# Fitting an antibody to a mixed polar and hydrophobic loop

How does an antibody hold a loop in which oily side chains, small polar groups and exposed backbone lie side by side? Burying the oily parts is favorable, but each polar group that loses its water needs a new partner. That is the problem posed by this site on an AbrB/MazE/SpoVT family DNA-binding domain-containing protein from Priestia.

Target sequence: MKSTGIECVIREGGRVVIPSKLRSILAIRNKDILEIKKEHETIFLTKHDFVSVSIQEGYWYNPVDSKGRIVIPEDIRIQLNINNRDVLLVYMEDEFLVLKKQVE

Starting antibody Fv, with heavy-chain and light-chain variable domains: VH: EVQLVQSGAEVKKPGESLKISCKGSGYTSDLYFVGWVRQMPGKGLEWMGIIFFATELIRYSPSFQGQVTISADKSITTAYLQWSSLKASDTAMYYCARIDLSNYKYKQYWGQGTLVTVSS VL: DIVMTQTPLSSPVTLGQPASISCRSSQSLLTKRGTNDLSWLQQRPGQPPRLLIYKASKRASGVPDRFSGSGAGTDFTLKISRVEAEDVGVYYCMQLAYLPVTFGGGTKVEIK

Predicted complex (target, then binder):
Amino acid sequence: MKSTGIECVIREGGRVVIPSKLRSILAIRNKDILEIKKEHETIFLTKHDFVSVSIQEGYWYNPVDSKGRIVIPEDIRIQLNINNRDVLLVYMEDEFLVLKKQVE
Amino acid sequence: EVQLVQSGAEVKKPGESLKISCKGSGYTSDLYFVGWVRQMPGKGLEWMGIIFFATELIRYSPSFQGQVTISADKSITTAYLQWSSLKASDTAMYYCARIDLSNYKYKQYWGQGTLVTVSS
Amino acid sequence: DIVMTQTPLSSPVTLGQPASISCRSSQSLLTKRGTNDLSWLQQRPGQPPRLLIYKASKRASGVPDRFSGSGAGTDFTLKISRVEAEDVGVYYCMQLAYLPVTFGGGTKVEIK
């Protein structure tokens, strides 16, 4: 898992802006669907291949909007105690964007 | 609870246009697929295509590409299947099916079907 | 396109006896996420299809436990442990692993 040195801030409604540099690297575009899962204290996001309708239990699916934002599912936010204005540390691992709540 | 209600049976002549509908009910997000399935009389099921409501992205079966148009109106939670010029071979039962993107149990719903009869 | 082959085409069964339906795919249905995206549908006479089994072996909500699915890769089986009168109809396997979505040809289950 590779640190990007980037932080993201949770906004109203659980929205997080994915930095344009990271979207470019991961080929994430407007209206792409991301698969989202939580493992322990870590949130994983990856691009869903729309050419498949295969649905995975334990994953959430949300579209990327025109401003490069993605909603972190409410269930995950509750489980990890993530609130408005909280900071998420951003890492990369293979095809995944990896988010961890900054704990102090 | 999601229910899919399709438009009523249609009796048409070759060359006529037709648009049938599949309306979802109940409170739901737009994170779901709606697919269209043809069942010719006495035959099995054939997938025609699918639309993802949140983005309106569409994928057709190669056998139906260019033969029908799939569309949606998100404001009324309705998907459509449309022919510009019907053929007698389009006589069939048409089902819509919905697959929700959810981290709960897998959810798949089917409409009641729309019988389309095309005859001269 | 993935071809789905079902056998038998017809399965006449004595009431209360088991039925077994086979589905074979031309390619593995095991996805990168480690699941076999194979579903079983039931279509009773005059009714729309109904989901019975998803992900090869998981029963859909409200489906009796006499229905069970098994298999992986290219070979899948639907079993009805004791056929009841309400189980009459046509059963289809359906793969969702790769577009286009494809169905087996169907198996008619009937009481003899």

All structures and binding effects here are computed predictions, not experimental measurements. Residues are numbered sequentially along each chain, not by an antibody convention. Each step makes one edit to the running best and is compared with it.

## 1. Heavy-chain position 57

Heavy-chain L57, in CDR-H2, rests against target F50. What happens with L to I at position 57?

Predicted binding is about the same, and the running best keeps L. The new side chain also meets F50, which suggests that either isomer can supply this hydrophobic contact.

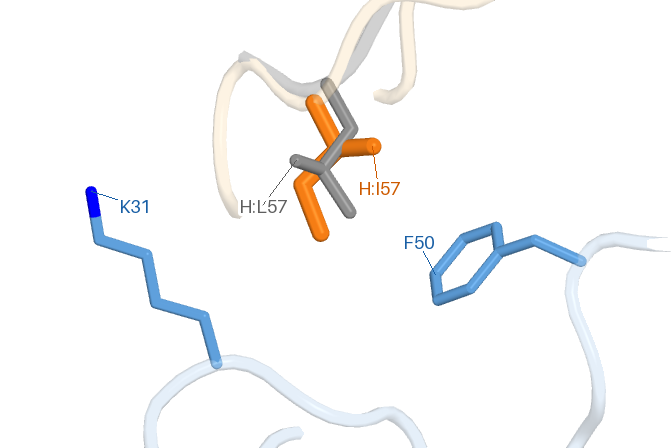
Heavy-chain L to I at position 57, with the old side chain gray, the new one orange, and target K31 and F50 blue. Only one of the repeated predictions is pictured each time, with dashes for its possible hydrogen bonds; the text counts only contacts that most of the models share.

## 2. Heavy-chain position 52

In the same loop, heavy-chain F52 lies against target I33 and F50. How does F to L at position 52 fare?

The variant is predicted to bind more tightly and becomes the running best. L52 keeps both partners, although contacts elsewhere drop away: heavy-chain L31 with target P63, heavy-chain Y106 with target I55, and the packing of light-chain Y54 against target E57. A smaller aliphatic group may fit here more comfortably than a ring.

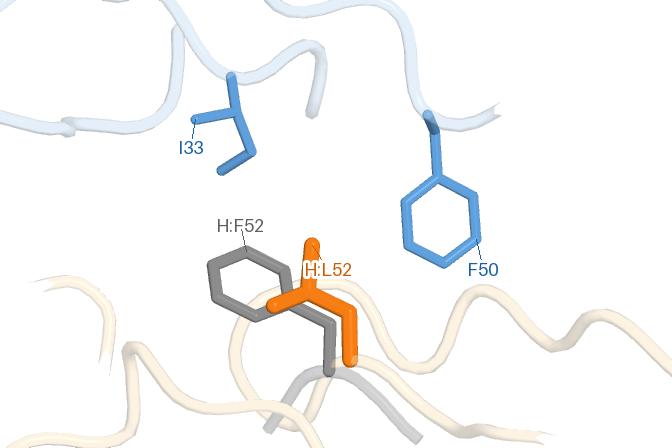
Heavy-chain F to L at position 52, beside target I33 and F50.

## 3. Light-chain position 101

Light-chain V101, in CDR-L3, only grazes target V53. What follows from V to Y at position 101?

The modelled interaction gets weaker, so V stays. Y101 presses on V53 and hydrogen-bonds to the backbone of target V51 and V53, while light-chain D37 gains a bond to target S52. However, light-chain T35 and K55 lose their hydrogen bonds to target Q56 and S54, respectively. Accommodating the ring may cost more than its contacts repay.

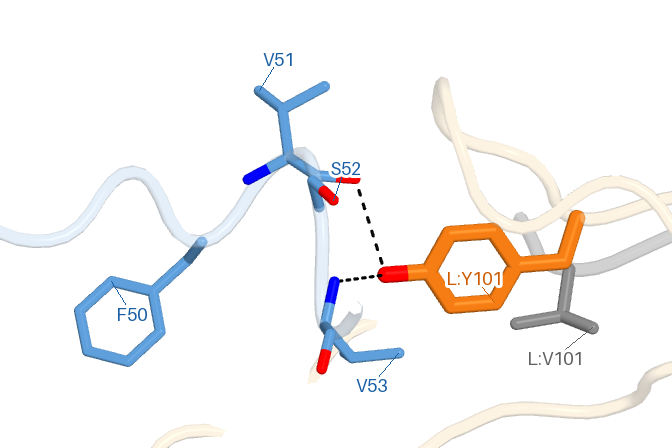
Light-chain V to Y at position 101, with target F50, V51, S52 and V53.

## 4. Heavy-chain position 31

Heavy-chain L31, in CDR-H1, brushes target I33, Y61, N62 and P63. Does L to I at position 31 make a difference?

It gives a poorer predicted binder and is dropped. I31 settles against Y61 and P63, heavy-chain N103 gains a backbone hydrogen bond with target Y59, and heavy-chain Y106 regains target I55. These added contacts do not explain the result.

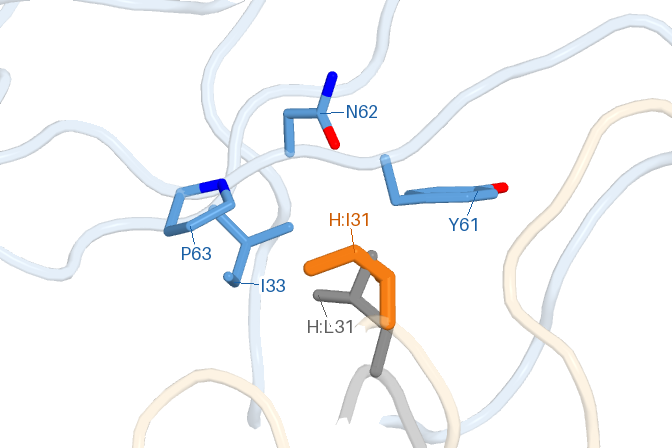
Heavy-chain L to I at position 31, near target I33, Y61, N62 and P63.

## 5. Heavy-chain position 55

Heavy-chain T55, in CDR-H2, leans on target K31. What would you expect of T to D at position 55?

The variant is less likely to bind, by the model, and T remains. D55 hardly contacts K31 and forms no salt bridge, although heavy-chain Y106 and light-chain Y54 recover their packing. Threonine probably offers a useful contact surface that a strongly hydrated carboxylate cannot replace, even near a positive charge.

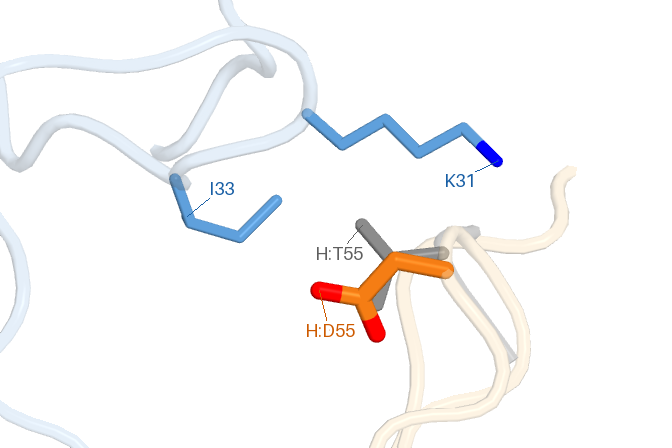
Heavy-chain T to D at position 55, with target K31 and I33.

## 6. Heavy-chain position 106

In CDR-H3, the backbone of heavy-chain Y106 hydrogen-bonds to target E57. Where does Y to H at position 106 lead?

The design is predicted to bind more weakly, so Y is kept. H106 has no lasting target contact, and heavy-chain I50 loses touch with target V53. The tyrosine side chain may help place its own backbone for bonding.

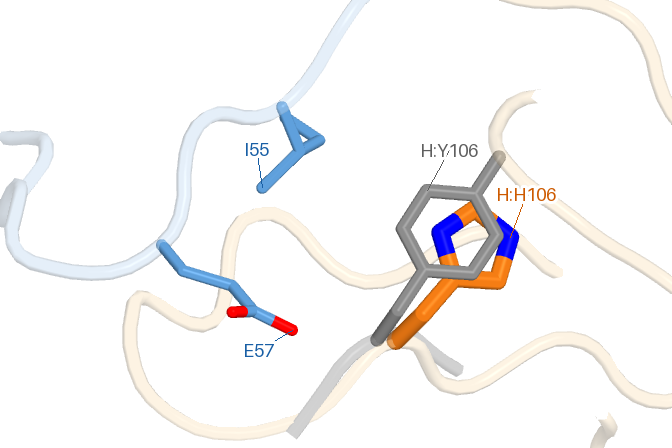
Heavy-chain Y to H at position 106, alongside target I55 and E57.

## 7. Heavy-chain position 58

Heavy-chain I58, in CDR-H2, makes no consistent contact with the target. What does I to L at position 58 do?

The modelled interaction is essentially unchanged, and the running best stands. L58 also stays clear of the target, which probably explains the tolerance.

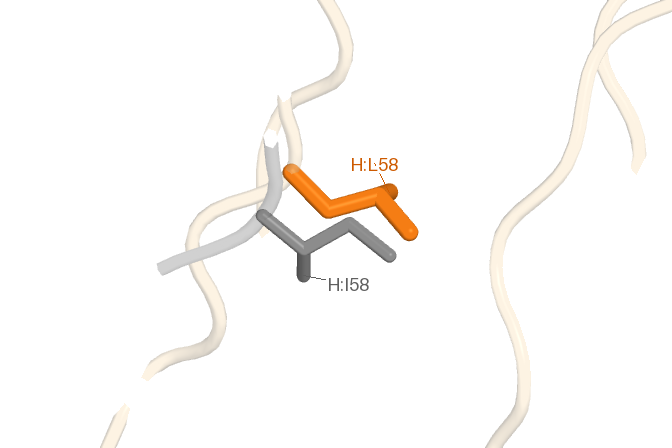
Heavy-chain I to L at position 58, with no target residue near enough to draw.

## 8. Light-chain position 98

Light-chain Y98, in CDR-L3, makes only glancing contact with target V51 and S52. How does Y to Q at position 98 compare?

This is a better predicted binder, and Q98 joins heavy-chain L52 in the running best. Glutamine skims the same residues just as lightly, so the contacts offer no explanation for the gain.

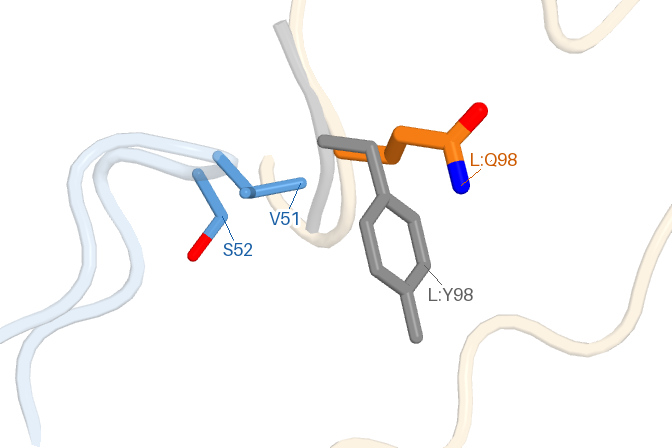
Light-chain Y to Q at position 98, near target V51 and S52.

## 9. Light-chain position 99

Next door, light-chain L99 shares a backbone hydrogen bond with target V51 and lies along V51, S52 and V53. What comes of L to S at position 99?

The modelled interaction weakens, and L is retained. S99 still touches V51 but loses the hydrogen bond and the other packing. Light-chain D37 also stops packing against target S54, while heavy-chain Y106 regains target I55. Leucine's bulk plausibly keeps the two backbones aligned and sheltered from water.

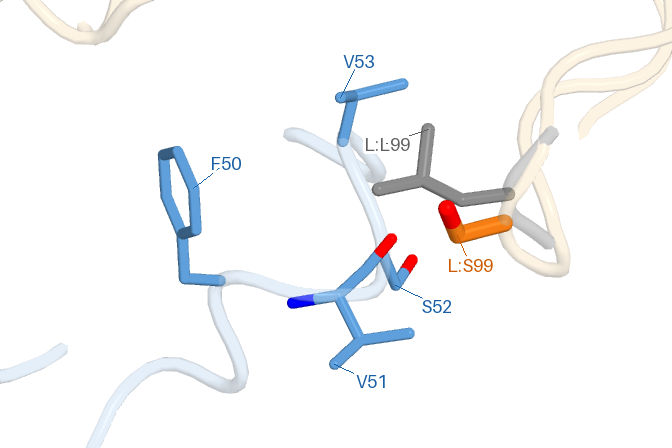
Light-chain L to S at position 99, with target F50, V51, S52 and V53.

## 10. Heavy-chain position 59

Heavy-chain R59, in CDR-H2, sits against target F50. What is the effect of R to V at position 59?

The variant is predicted to bind far more weakly and is set aside. V59 makes no sustained target contact. Arginine can lay its long chain and flat, charged tip against an aromatic ring, whereas valine is probably too short to reach.

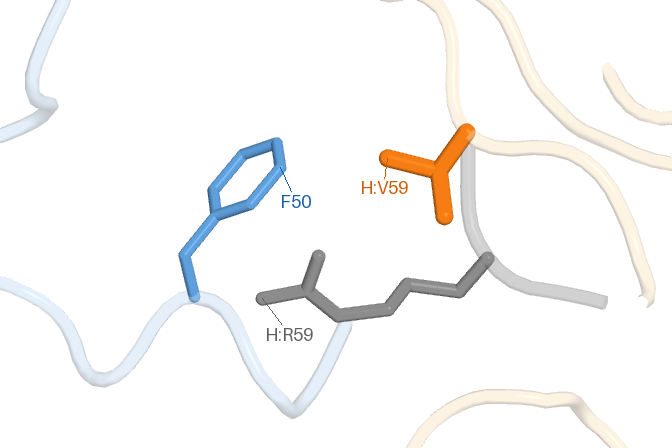
Heavy-chain R to V at position 59, with target F50.

## 11. Heavy-chain position 59 again

With heavy-chain R59 still against target F50, what about R to I at position 59?

This too is a poorer predicted binder than the running best, so R stays. I59 just brushes F50, and heavy-chain I50 loses target V53. The penalty is milder than with valine, consistent with reach mattering here.

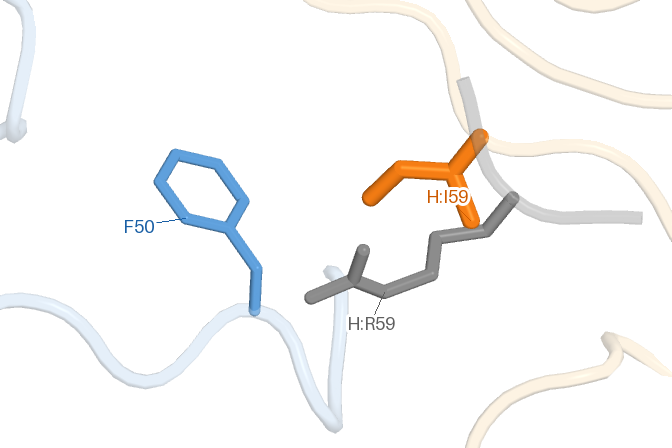
Heavy-chain R to I at position 59, with target F50.

## 12. Light-chain position 55

Light-chain K55, in CDR-L2, hydrogen-bonds to target S54 and the backbone of target I55. How does the interface take K to D at position 55?

Binding becomes less likely, by the model, and K is kept. D55 has no stable contact with the target. Aspartate is shorter and lacks a side-chain donor, which likely explains why the bonds vanish.

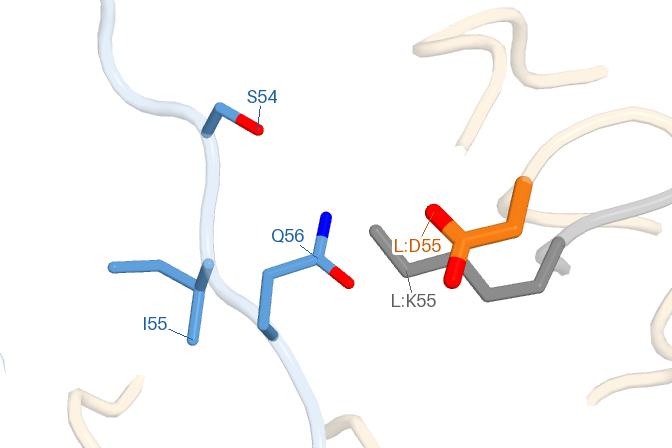
Light-chain K to D at position 55, near target S54, I55 and Q56.

## 13. Light-chain position 96

Light-chain L96, in CDR-L3, nestles against target V53. What results from L to S at position 96?

The design is predicted to bind more weakly, and the edit is not kept. S96 only skims target S52, V53 and S54. Light-chain L99 also loses V53, and both heavy-chain N103 and light-chain R33 lose target Y59. Removing hydrophobic bulk here seems to loosen the wider interface.

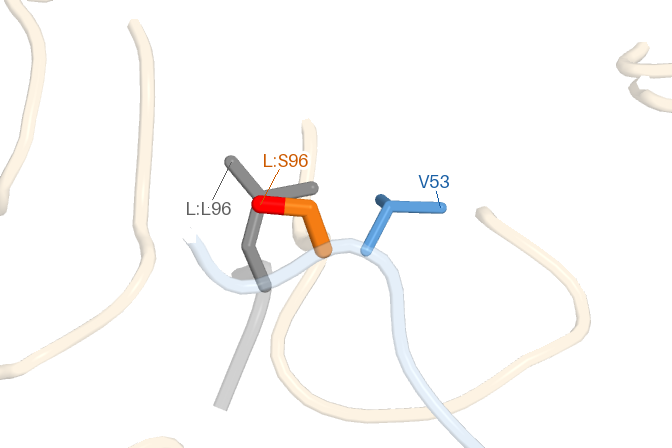
Light-chain L to S at position 96, beside target V53.

## 14. Heavy-chain position 52 again

Heavy-chain L52 contacts target I33 and F50. How does L to Y at position 52 turn out?

The modelled interaction gets weaker, so L remains. Y52 touches the same partners, so the contacts alone give no reason. Both F and Y fare worse than L here, suggesting that an aromatic ring is an awkward shape for this spot.

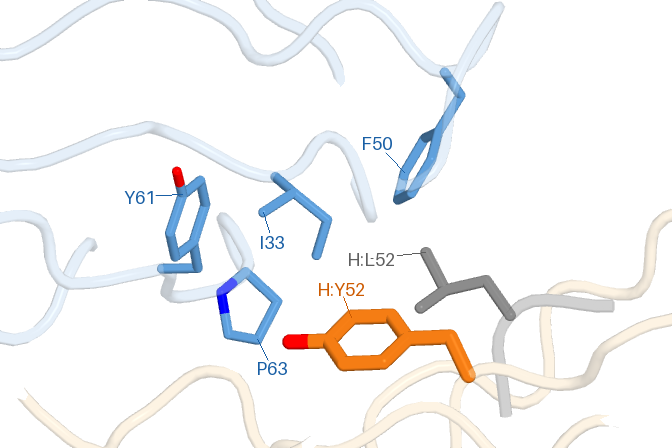
Heavy-chain L to Y at position 52, with target I33, F50, Y61 and P63.

## 15. Heavy-chain position 103

Heavy-chain N103, in CDR-H3, forms a backbone-to-backbone hydrogen bond with target G58 and rests on target Y59 and W60. What does N to W at position 103 bring?

The variant is about as likely to bind, by the model, and is not adopted. W103 keeps the G58 bond and the W60 contact, gives up Y59, and hydrogen-bonds to target D75. The gain and loss may cancel.

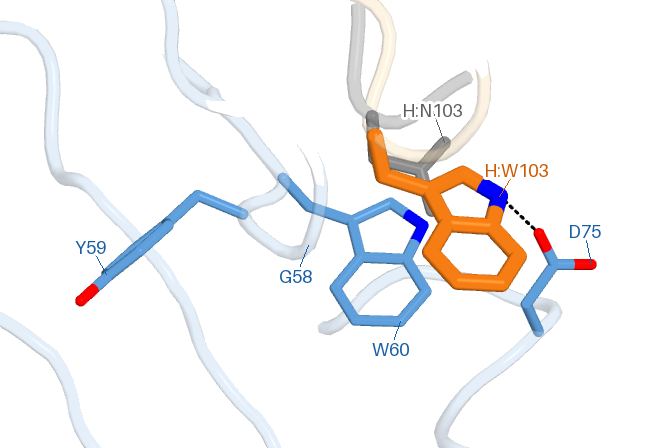
Heavy-chain N to W at position 103, among target G58, Y59, W60 and D75.

## 16. Heavy-chain position 103 again

Heavy-chain N103 therefore still engages target G58, Y59 and W60. What happens with N to P at position 103?

The design is predicted to bind far more tightly and becomes the running best. P103 preserves the backbone bond to G58 and now fits against G58 as well as Y59 and W60. Proline has no backbone NH, but its carbonyl can still accept a hydrogen bond. Its ring may also hold CDR-H3 in a suitable shape, as neither N nor W would.

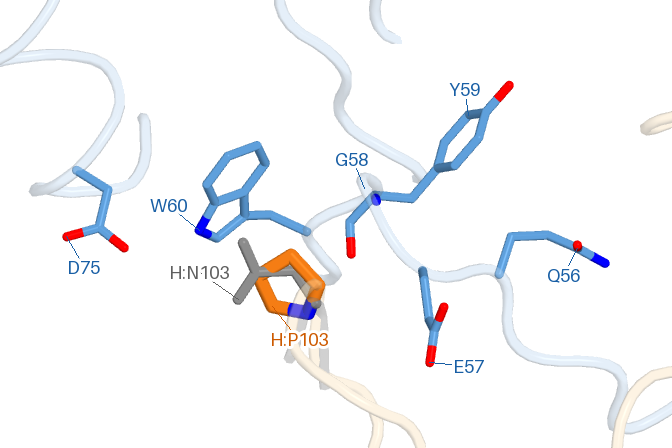
Heavy-chain N to P at position 103, with target Q56 through W60 and D75.

## 17. Heavy-chain position 50

Heavy-chain I50, in CDR-H2, touches target V53. What would you predict for I to Y at position 50?

Predicted binding stays about level, and the running best keeps I. Y50 also meets V53, while light-chain L99 slips off target S52. There appears to be room for a ring, but no net benefit from it.

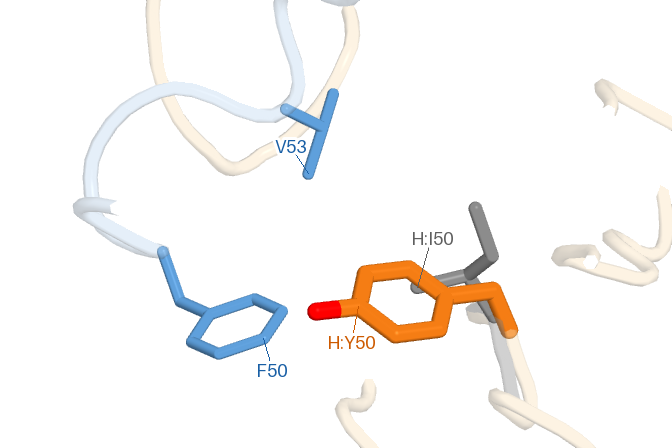
Heavy-chain I to Y at position 50, near target F50 and V53.

## 18. Light-chain position 55 again

Light-chain K55 still bonds to target S54 and the backbone of target I55. How does K to N at position 55 perform?

It makes a poorer predicted binder, so K stays. N55 loses those bonds and merely grazes target Q56. Since neutral N and acidic D both fall behind, the likely need is for a donor with lysine's reach, perhaps helped by its positive charge.

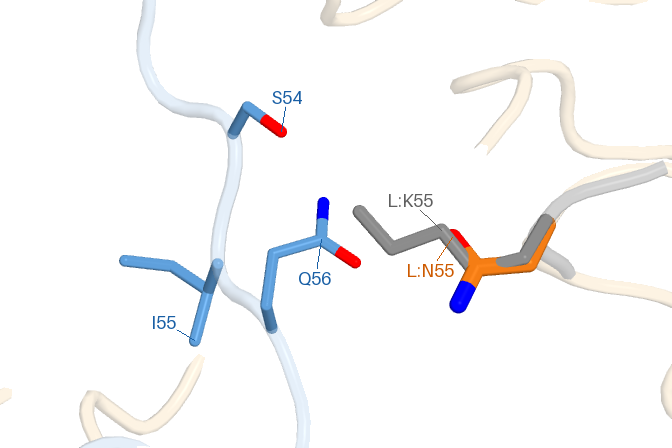
Light-chain K to N at position 55, with target S54, I55 and Q56.

## What this target wants from a binder

The best design of the series carries heavy-chain F to L at position 52, heavy-chain N to P at position 103 and light-chain Y to Q at position 98. It is predicted to bind far more tightly than the start, and its interface is modelled with confidence.

Final sequence: VH: EVQLVQSGAEVKKPGESLKISCKGSGYTSDLYFVGWVRQMPGKGLEWMGIILFATELIRYSPSFQGQVTISADKSITTAYLQWSSLKASDTAMYYCARIDLSPYKYKQYWGQGTLVTVSS VL: DIVMTQTPLSSPVTLGQPASISCRSSQSLLTKRGTNDLSWLQQRPGQPPRLLIYKASKRASGVPDRFSGSGAGTDFTLKISRVEAEDVGVYYCMQLAQLPVTFGGGTKVEIK

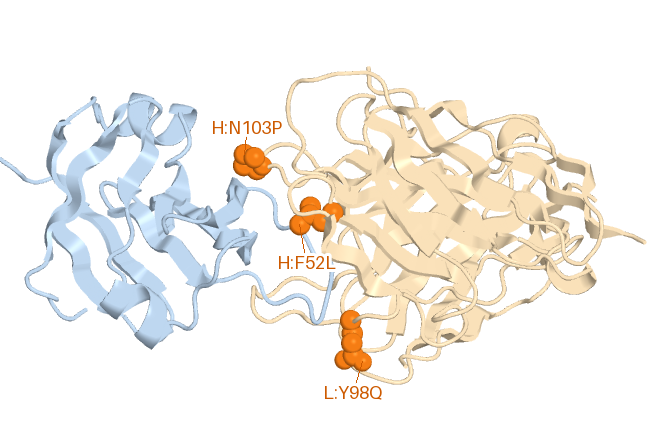
The whole final complex, with the target pale blue, the binder pale orange and side chains that differ from the start as orange spheres.

Around target F50 and V53, the predictions favor close, largely hydrophobic packing, supplied by heavy-chain F33, I50, L52 and L57 and light-chain L96 and L99. On the heavy chain, they prefer L to an aromatic ring at position 52, long R to V or I at 59, and L to I at 31, while tolerating Y at 50 and I at 57. On the light chain, they prefer L to S at 96 and 99, Q to Y at 98, and V to Y at 101.

Along target S54 to E57, they favor a long hydrogen-bond donor at light-chain position 55 and Y over H at heavy-chain position 106. Light-chain T35, D37 and Y54 add hydrogen bonds there, and light-chain R33 and K58 form salt bridges with target E35 and E57, respectively, though no step tests these positions. Against target G58 to W60, the predictions strongly favor proline at heavy-chain position 103.

They disfavor shortening the side chains that reach the target loop, placing D at heavy-chain position 55 just because target K31 is near, and adding new hydrogen bonds at the expense of existing ones.